Client: The target is a bacterial DUF3572 domain-containing protein: MDKEIAETRALEILTWLLSEDDLIQVFMGTTGASRDDIRSNALNHNFLISILDFVLMDDSWVLSCSKFIDTDPSQIKMIRLSLDGGEEVNWT

The starting antibody Fv is: VH: QITLKESGPTLVKPTQTLTLTCSFSGFLHFSDGTSDGWIRQPPGKALEWLALITYDIPFPHTTSLKTRLTISKDTSKNQVVLTMTNMDPVDTATYYCARLDYKNKKKRYGPDIWGQGTTVTVSS VL: ELVLTQPPSVSAAPGQKVTISCSGSSSDVGFSYVSWYQQLPGTAPKLLIYDANKRPSGIPDRFSGSKSGTSATLGITGLQTGDEADYYCGTKGPTSIFLVFGGGTELTVL

Computed backbone of the complex, before any changes:
Amino acid sequence: MDKEIAETRALEILTWLLSEDDLIQVFMGTTGASRDDIRSNALNHNFLISILDFVLMDDSWVLSCSKFIDTDPSQIKMIRLSLDGGEEVNWT
Amino acid sequence: QITLKESGPTLVKPTQTLTLTCSFSGFLHFSDGTSDGWIRQPPGKALEWLALITYDIPFPHTTSLKTRLTISKDTSKNQVVLTMTNMDPVDTATYYCARLDYKNKKKRYGPDIWGQGTTVTVSS
Amino acid sequence: ELVLTQPPSVSAAPGQKVTISCSGSSSDVGFSYVSWYQQLPGTAPKLLIYDANKRPSGIPDRFSGSKSGTSATLGITGLQTGDEADYYCGTKGPTSIFLVFGGGTELTVL
Repeated sequence: MDKEIAETRALEILTWLLSEDDLIQVFMGTTGASRDDIRSNALNHNFLISILDFVLMDDSWVLSCSKFIDTDPSQIKMIRLSLDGGEEVNWT
Repeated sequence: QITLKESGPTLVKPTQTLTLTCSFSGFLHFSDGTSDGWIRQPPGKALEWLALITYDIPFPHTTSLKTRLTISKDTSKNQVVLTMTNMDPVDTATYYCARLDYKNKKKRYGPDIWGQGTTVTVSS
Repeated sequence: ELVLTQPPSVSAAPGQKVTISCSGSSSDVGFSYVSWYQQLPGTAPKLLIYDANKRPSGIPDRFSGSKSGTSATLGITGLQTGDEADYYCGTKGPTSIFLVFGGGTELTVL
């Protein structure tokens, strides 16, 4: 997936997460991110990767997110891998 | 009844900074997951999206306007504020604030509630 | 960068049907988020259609939307003189979270 497209999709996922009243609180609690951290880092690819890693922890969140951004659920992982620094090292 | 109302100067000079305030009335306070933004329409021309803010996380336009735009939200005042620097006569337009309601969690990125608009003229 | 093309104007008589097209400049444009707006003279835009084919509460069913490939269509049946307005489509492109608006279509009744 093109990096610019992946960034756009990740920002849509952030918009979805911010719209989930309960889940955004779980994200902040789980990651230790404050509202100020989210505001300051919304365009940072490492931060966007942390959002995607959070969503990928639960299949129901992946399904809800993928419906919101209108994509196949399998694409959520592809977005994560396509961000700067998101590529997994598969040398084992 | 939910209303959005834009306020600010109607005349600015080139190079000045424009500050517009959107005031919300007739509905609940801001909650996590509401998105609000600013759209402008030059006279006789199409609508142009300027900036979006979800809760208090700003998403300024990512093109040539990015460096000129600041958007903020004050949930205690039910206000969204747009600041646009270095105004030029081509920025003459009607400026609308608008709300996107993600509560239905439908695939919507378009605003469903609009303010009445405020006309800003940029001339020397 | 996404460009949405609409016909500059359409016209039809009262009681007739009209359609307004919205075409994307990119074959990768998804129209799942397509929305349609009515702007009556001297007023703010009003949402008519969201998610390509859904109506907000209070919008009569004579307004309809559809999508196909890289295009979307607004349909208006039982045309009324009060329907004279500018109509805008909007959707997002693949590289921006911002909605892109079409150039607008001026509907003239009769």

Where do they meet?

Consultant: On a mostly helical surface. CDR-H2 covers the target's hydrophobic Leu11, Leu14, Leu18 and Ile38, bordered by Arg35 and Arg39. CDR-H3 reaches Thr15, Glu20 and Phe68, CDR-L3 lies along Glu4, Thr8 and Glu12, and CDR-L1 meets Asp70. Binder residues carry VH or VL, all others are the target's, and numbering is sequential along each chain. Every structure and outcome here comes from a model's prediction, not from an experiment.

Client: How does the first step, VH Ile57Trp in CDR-H2, fare?

Consultant: It ranks worse than the start. The isoleucine rests against Leu18, Ile38 and Arg39, whereas the variant cannot be placed reliably. Tryptophan may be too bulky there.

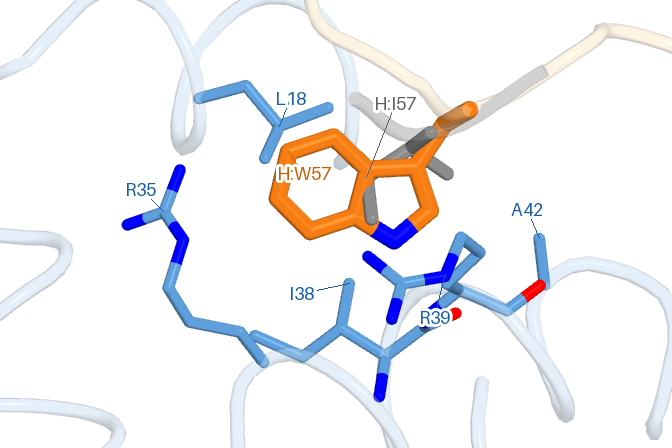
VH Ile57Trp near Leu18, Ile38 and Arg39, with the old side chain gray, the new one orange and target residues blue. In every panel, a dashed line is a polar contact in that particular model; only those that persist from model to model count as bonds in the text.

Client: And VL Pro94Leu, in CDR-L3?

Consultant: It ranks about level with the start, which remains the current lead. Proline only grazes Ile5 and Thr8; leucine settles against Ile5, but the closer hydrophobic contact brings no evident gain.

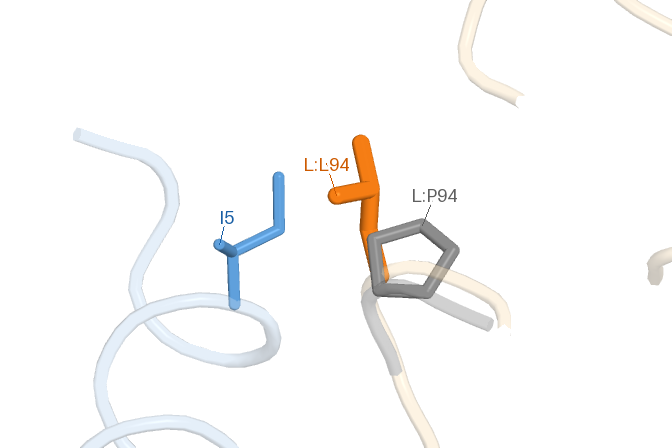
VL Pro94Leu beside target Ile5.

Client: What about VH Lys106Arg, in CDR-H3?

Consultant: It outperforms the start in silico and becomes the current lead. Lysine brushes Phe68, and arginine, also positive, has no consistent partner, so the contacts don't explain the gain.

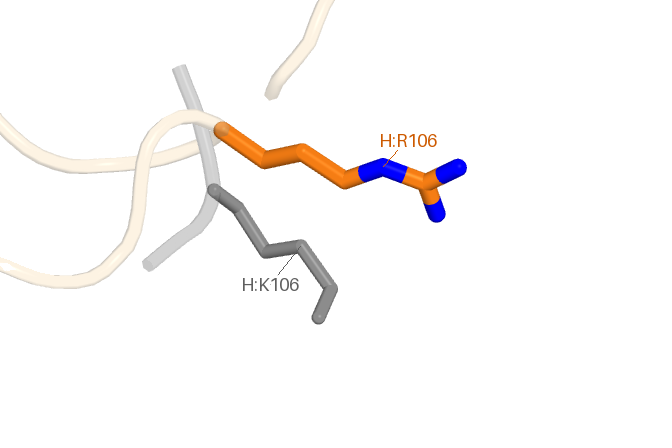
VH Lys106Arg, with the old binder laid onto the new pose and no target residue close enough to draw.

Client: On that background, what does VL Pro94Asn do?

Consultant: It is computed to be unfavorable. In the current lead the proline sits against Ile5, while asparagine merely skims Arg9. The binder shifts, bringing VL Ile97 against Glu12 and taking VL Thr95 off Glu4. That repositioning may be the cost.

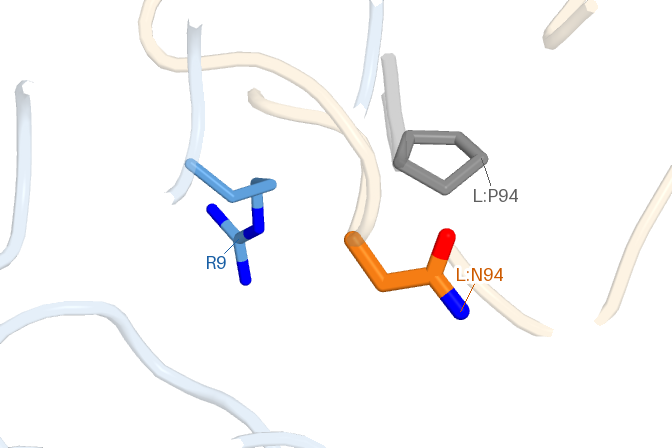
VL Pro94Asn near target Arg9, with the old binder laid onto the new pose.

Client: And VH Ile57Trp, now on the current lead?

Consultant: It ranks worse again. Tryptophan keeps Leu18 and Ile38 but trades Arg39 for Arg35. VH Arg106 gains a salt bridge to Asp70 and VH Lys107 meets Glu12 and Thr15, while VL Thr95 loses its backbone hydrogen bond to Thr8. The larger ring seems to disturb the fit well beyond its own loop.

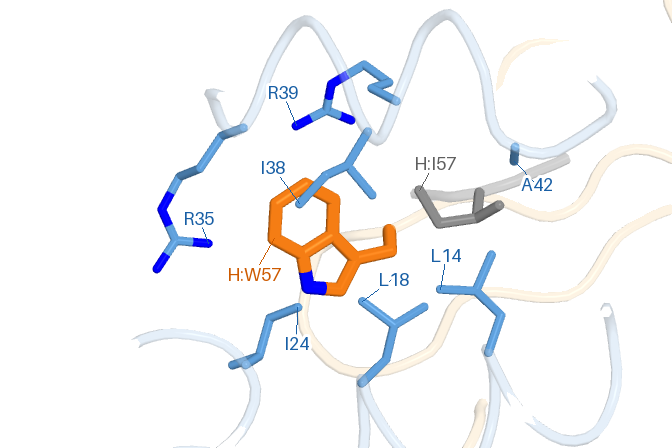
VH Ile57Trp among target Leu18, Arg35, Ile38 and Arg39.

Client: What happens next door, with VH Asp56Thr?

Consultant: It underperforms in silico by a wide margin. Aspartate forms salt bridges with Arg35 and Arg39, while neutral threonine hardly reaches Arg39. VH Asp32 picks up Leu18 and a salt bridge to Arg35, but apparently cannot substitute for a negative charge serving both arginines.

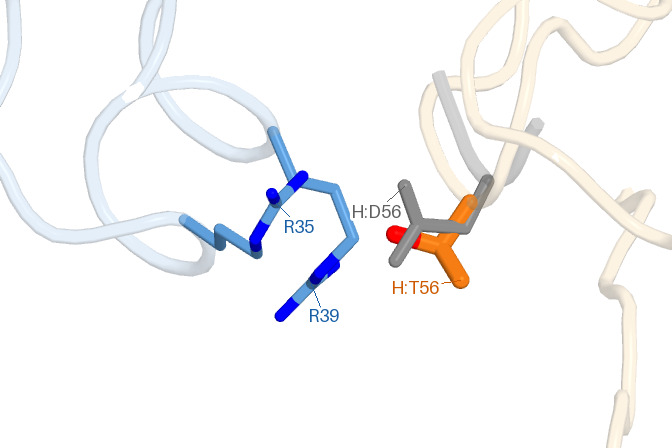
VH Asp56Thr with target Arg35 and Arg39.

Client: How about VH Arg108Tyr, in CDR-H3?

Consultant: The ranking hardly moves, so the arginine stays. It lies against Phe68 and hydrogen-bonds to that residue's backbone, whereas tyrosine makes only glancing contact. A new salt bridge from VH Lys107 to Asp70 may offset the loss.

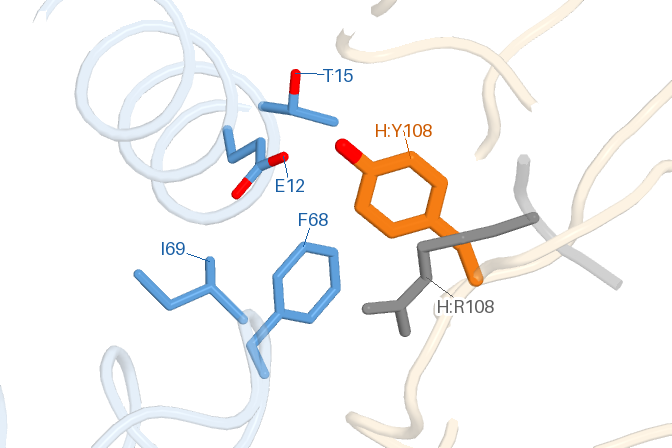
VH Arg108Tyr near target Glu12, Thr15, Phe68 and Ile69.

Client: And VL Ser32Arg, in CDR-L1?

Consultant: That replacement ranks worse. Serine has no lasting contact, and arginine reaches Asp70 to form a salt bridge. The contacts don't account for the drop, though exposed salt bridges in general often repay little of the cost of shedding water.

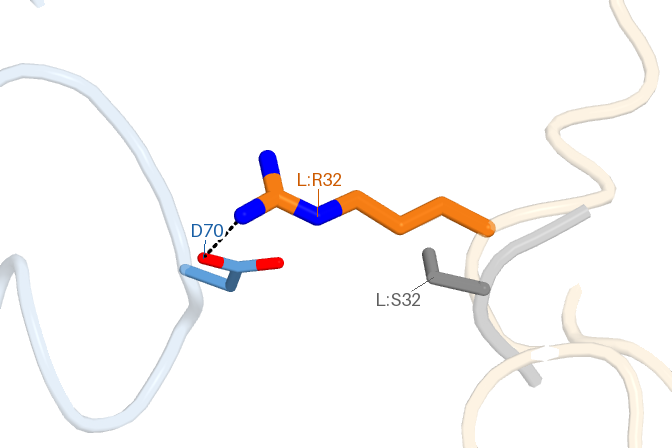
VL Ser32Arg beside target Asp70.

Client: What does VH Ile57Arg give?

Consultant: It is computed to be strongly unfavorable. Isoleucine's fit against Leu18, Ile38 and Arg39 gives way to a complex too uncertain to interpret. A positive charge plausibly suits neither the hydrophobic patch nor the arginines at its rim.

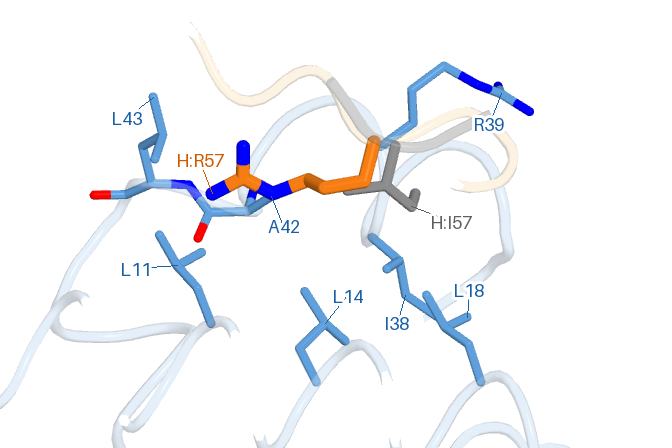
VH Ile57Arg laid onto the earlier design's pose, near target Leu18, Ile38 and Arg39.

Client: And VH Lys107Met, in CDR-H3?

Consultant: It ranks better and joins VH Lys106Arg in the current lead. Just before this step, the lysine holds no stable contact. Methionine nestles against Glu12, Thr15 and Phe68, its backbone hydrogen-bonds to that of Phe68, and VH Tyr109 also comes against Glu12. A flexible, uncharged side chain probably helps the loop settle beside the aromatic ring.

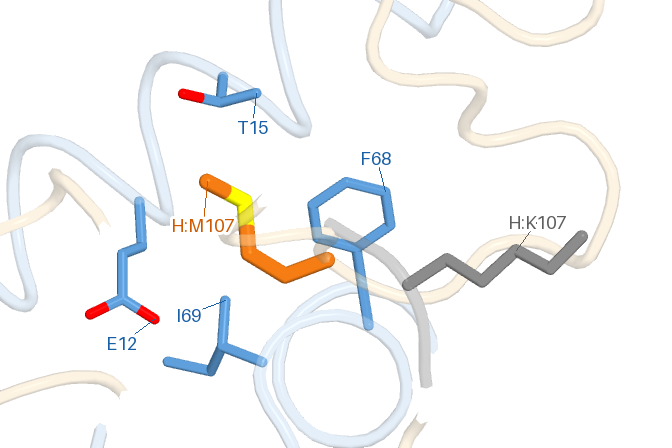
VH Lys107Met with target Glu12, Thr15 and Phe68, the old binder laid onto the new pose.

Client: What comes of VL Tyr33Gly, in CDR-L1?

Consultant: It is computed to be roughly neutral and is not carried forward. Tyrosine hydrogen-bonds to Asp70 and glycine has no regular partner, which suggests that bond is dispensable.

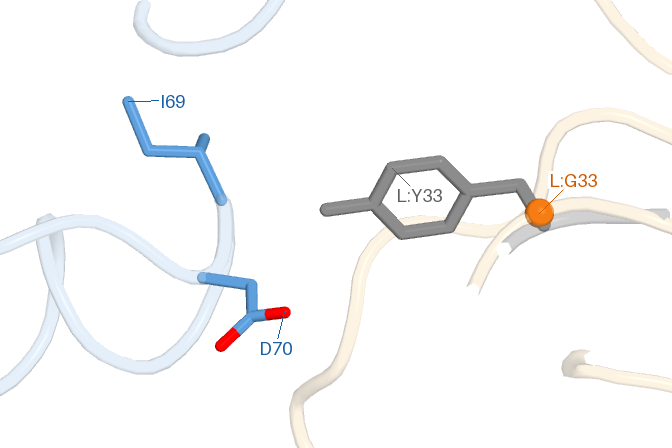
VL Tyr33Gly near target Ile69 and Asp70.

Client: And VL Pro94Asp?

Consultant: It ranks about the same, so proline stays. Aspartate keeps the Ile5 contact and adds a backbone hydrogen bond to Thr8, without a clear benefit.

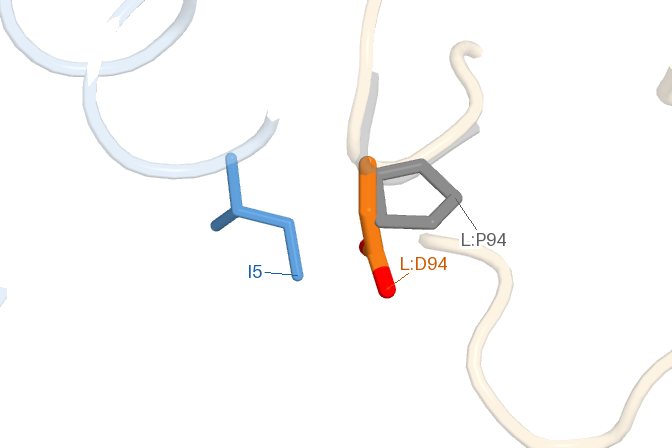
VL Pro94Asp beside target Ile5.

Client: How does VH Met107Arg compare?

Consultant: It underperforms the current lead in silico. Arginine retains Thr15, Phe68 and the backbone hydrogen bond, but loses Glu12 despite their opposite charges. VL Tyr33 leans on Asp70, and VL Lys92 comes near Arg9, a like charge. That repulsion and the lost packing may both contribute.

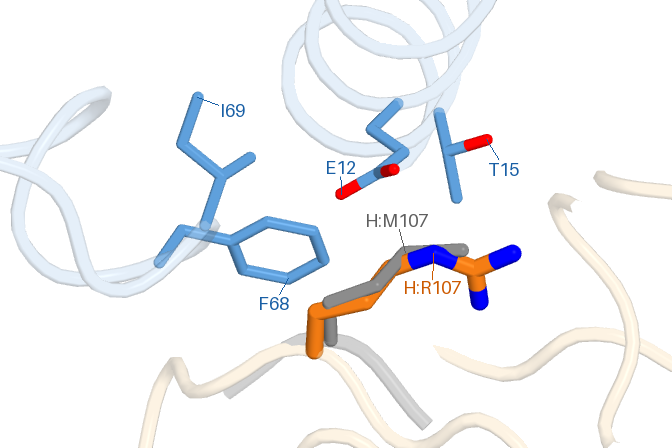
VH Met107Arg with target Glu12, Thr15 and Phe68.

Client: What about VH Arg106Val?

Consultant: It ranks on a par with the current lead, which stands. Arginine here hydrogen-bonds to the Lys67 backbone, while valine just brushes Phe68. VH Phe59 loses Leu18 and VH Met107 loses Glu12, so none of these contacts looks essential.

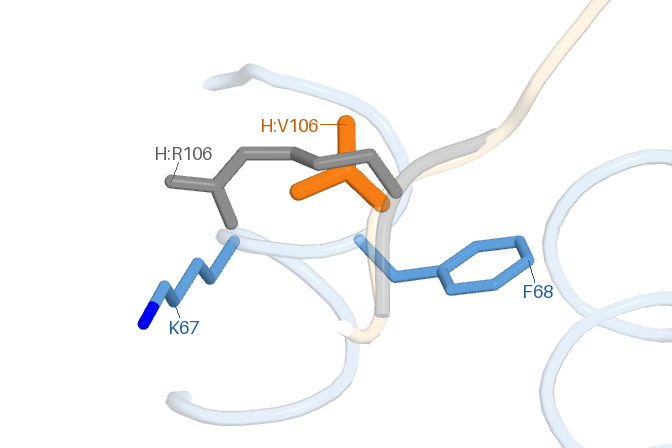
VH Arg106Val near target Lys67 and Phe68.

Client: And VL Pro94Tyr?

Consultant: It ranks far worse. Tyrosine meets Ile5 as proline does, but VL Lys92 approaches the positive Arg9, and VH Pro60 loses Leu43. Since leucine and aspartate are tolerated, the bulky ring may be unsettling the wider interface.

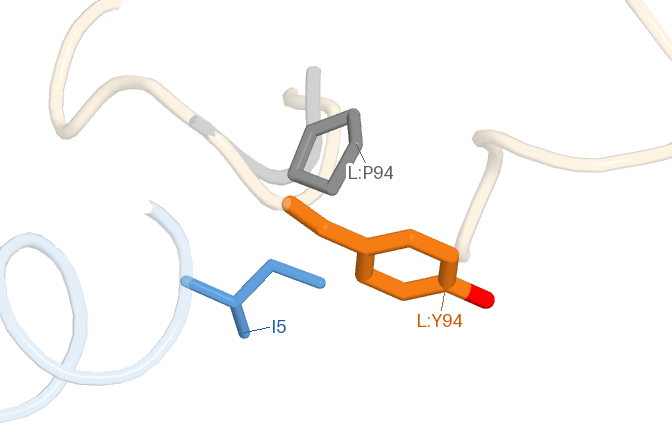
VL Pro94Tyr beside target Ile5.

Client: What does VH Met107Asn do?

Consultant: This replacement is computed to be unfavorable. Asparagine keeps none of methionine's contacts with Glu12, Thr15 and Phe68. VH Lys105 loses its salt bridge to Glu20, and VH Tyr109 its packing against Glu12. New contacts from VH Arg108 to the Phe68 backbone, VL Tyr33 to Asp70 and VL Lys92 to Glu12 don't compensate. Asparagine is probably too short and polar for this spot.

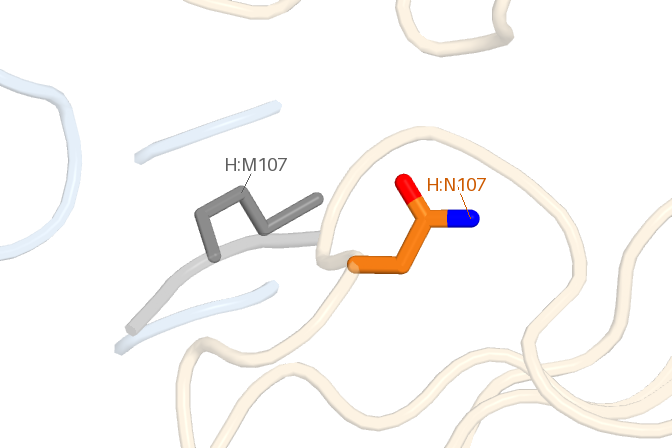
VH Met107Asn, with the old binder laid onto the new pose and no target residue close enough to draw.

Client: Which design comes out best overall?

Consultant: VH Lys106Arg + VH Lys107Met, which ranks far better than the start, with a moderately confident predicted interface: VH: QITLKESGPTLVKPTQTLTLTCSFSGFLHFSDGTSDGWIRQPPGKALEWLALITYDIPFPHTTSLKTRLTISKDTSKNQVVLTMTNMDPVDTATYYCARLDYKNKRMRYGPDIWGQGTTVTVSS VL: ELVLTQPPSVSAAPGQKVTISCSGSSSDVGFSYVSWYQQLPGTAPKLLIYDANKRPSGIPDRFSGSKSGTSATLGITGLQTGDEADYYCGTKGPTSIFLVFGGGTELTVL

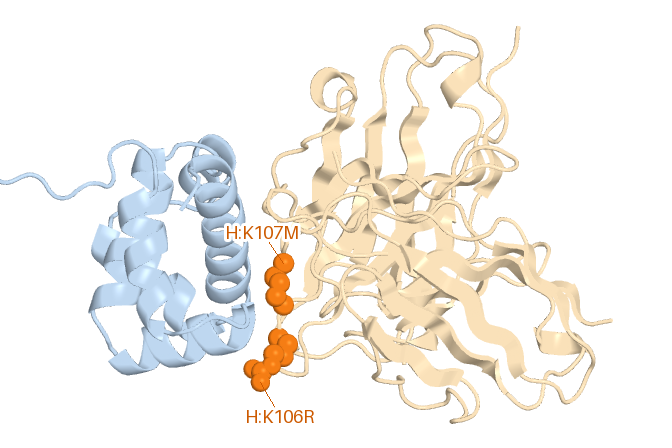
The final complex, with the target pale blue, the binder pale orange, and VH Arg106 and VH Met107 as orange spheres.

Client: So what does this target want from a binder?

Consultant: The predictions favor a compact hydrophobic side chain, isoleucine, at VH 57 against Leu18 and Ile38, and an aspartate at VH 56 facing Arg35 and Arg39. At VH 107 they favor flexible, nonpolar methionine against Thr15 and Phe68. Arginine ranks above lysine at VH 106, though valine does about as well, so its charge seems unnecessary. VH 108 and VL 33 each tolerate the replacement tried.

The predictions argue against tryptophan or arginine at VH 57, threonine at VH 56, positive or short polar residues at VH 107, arginine at VL 32, and asparagine or especially tyrosine at VL 94. An added contact alone is a poor guide to predicted binding, so judge each replacement across the whole interface.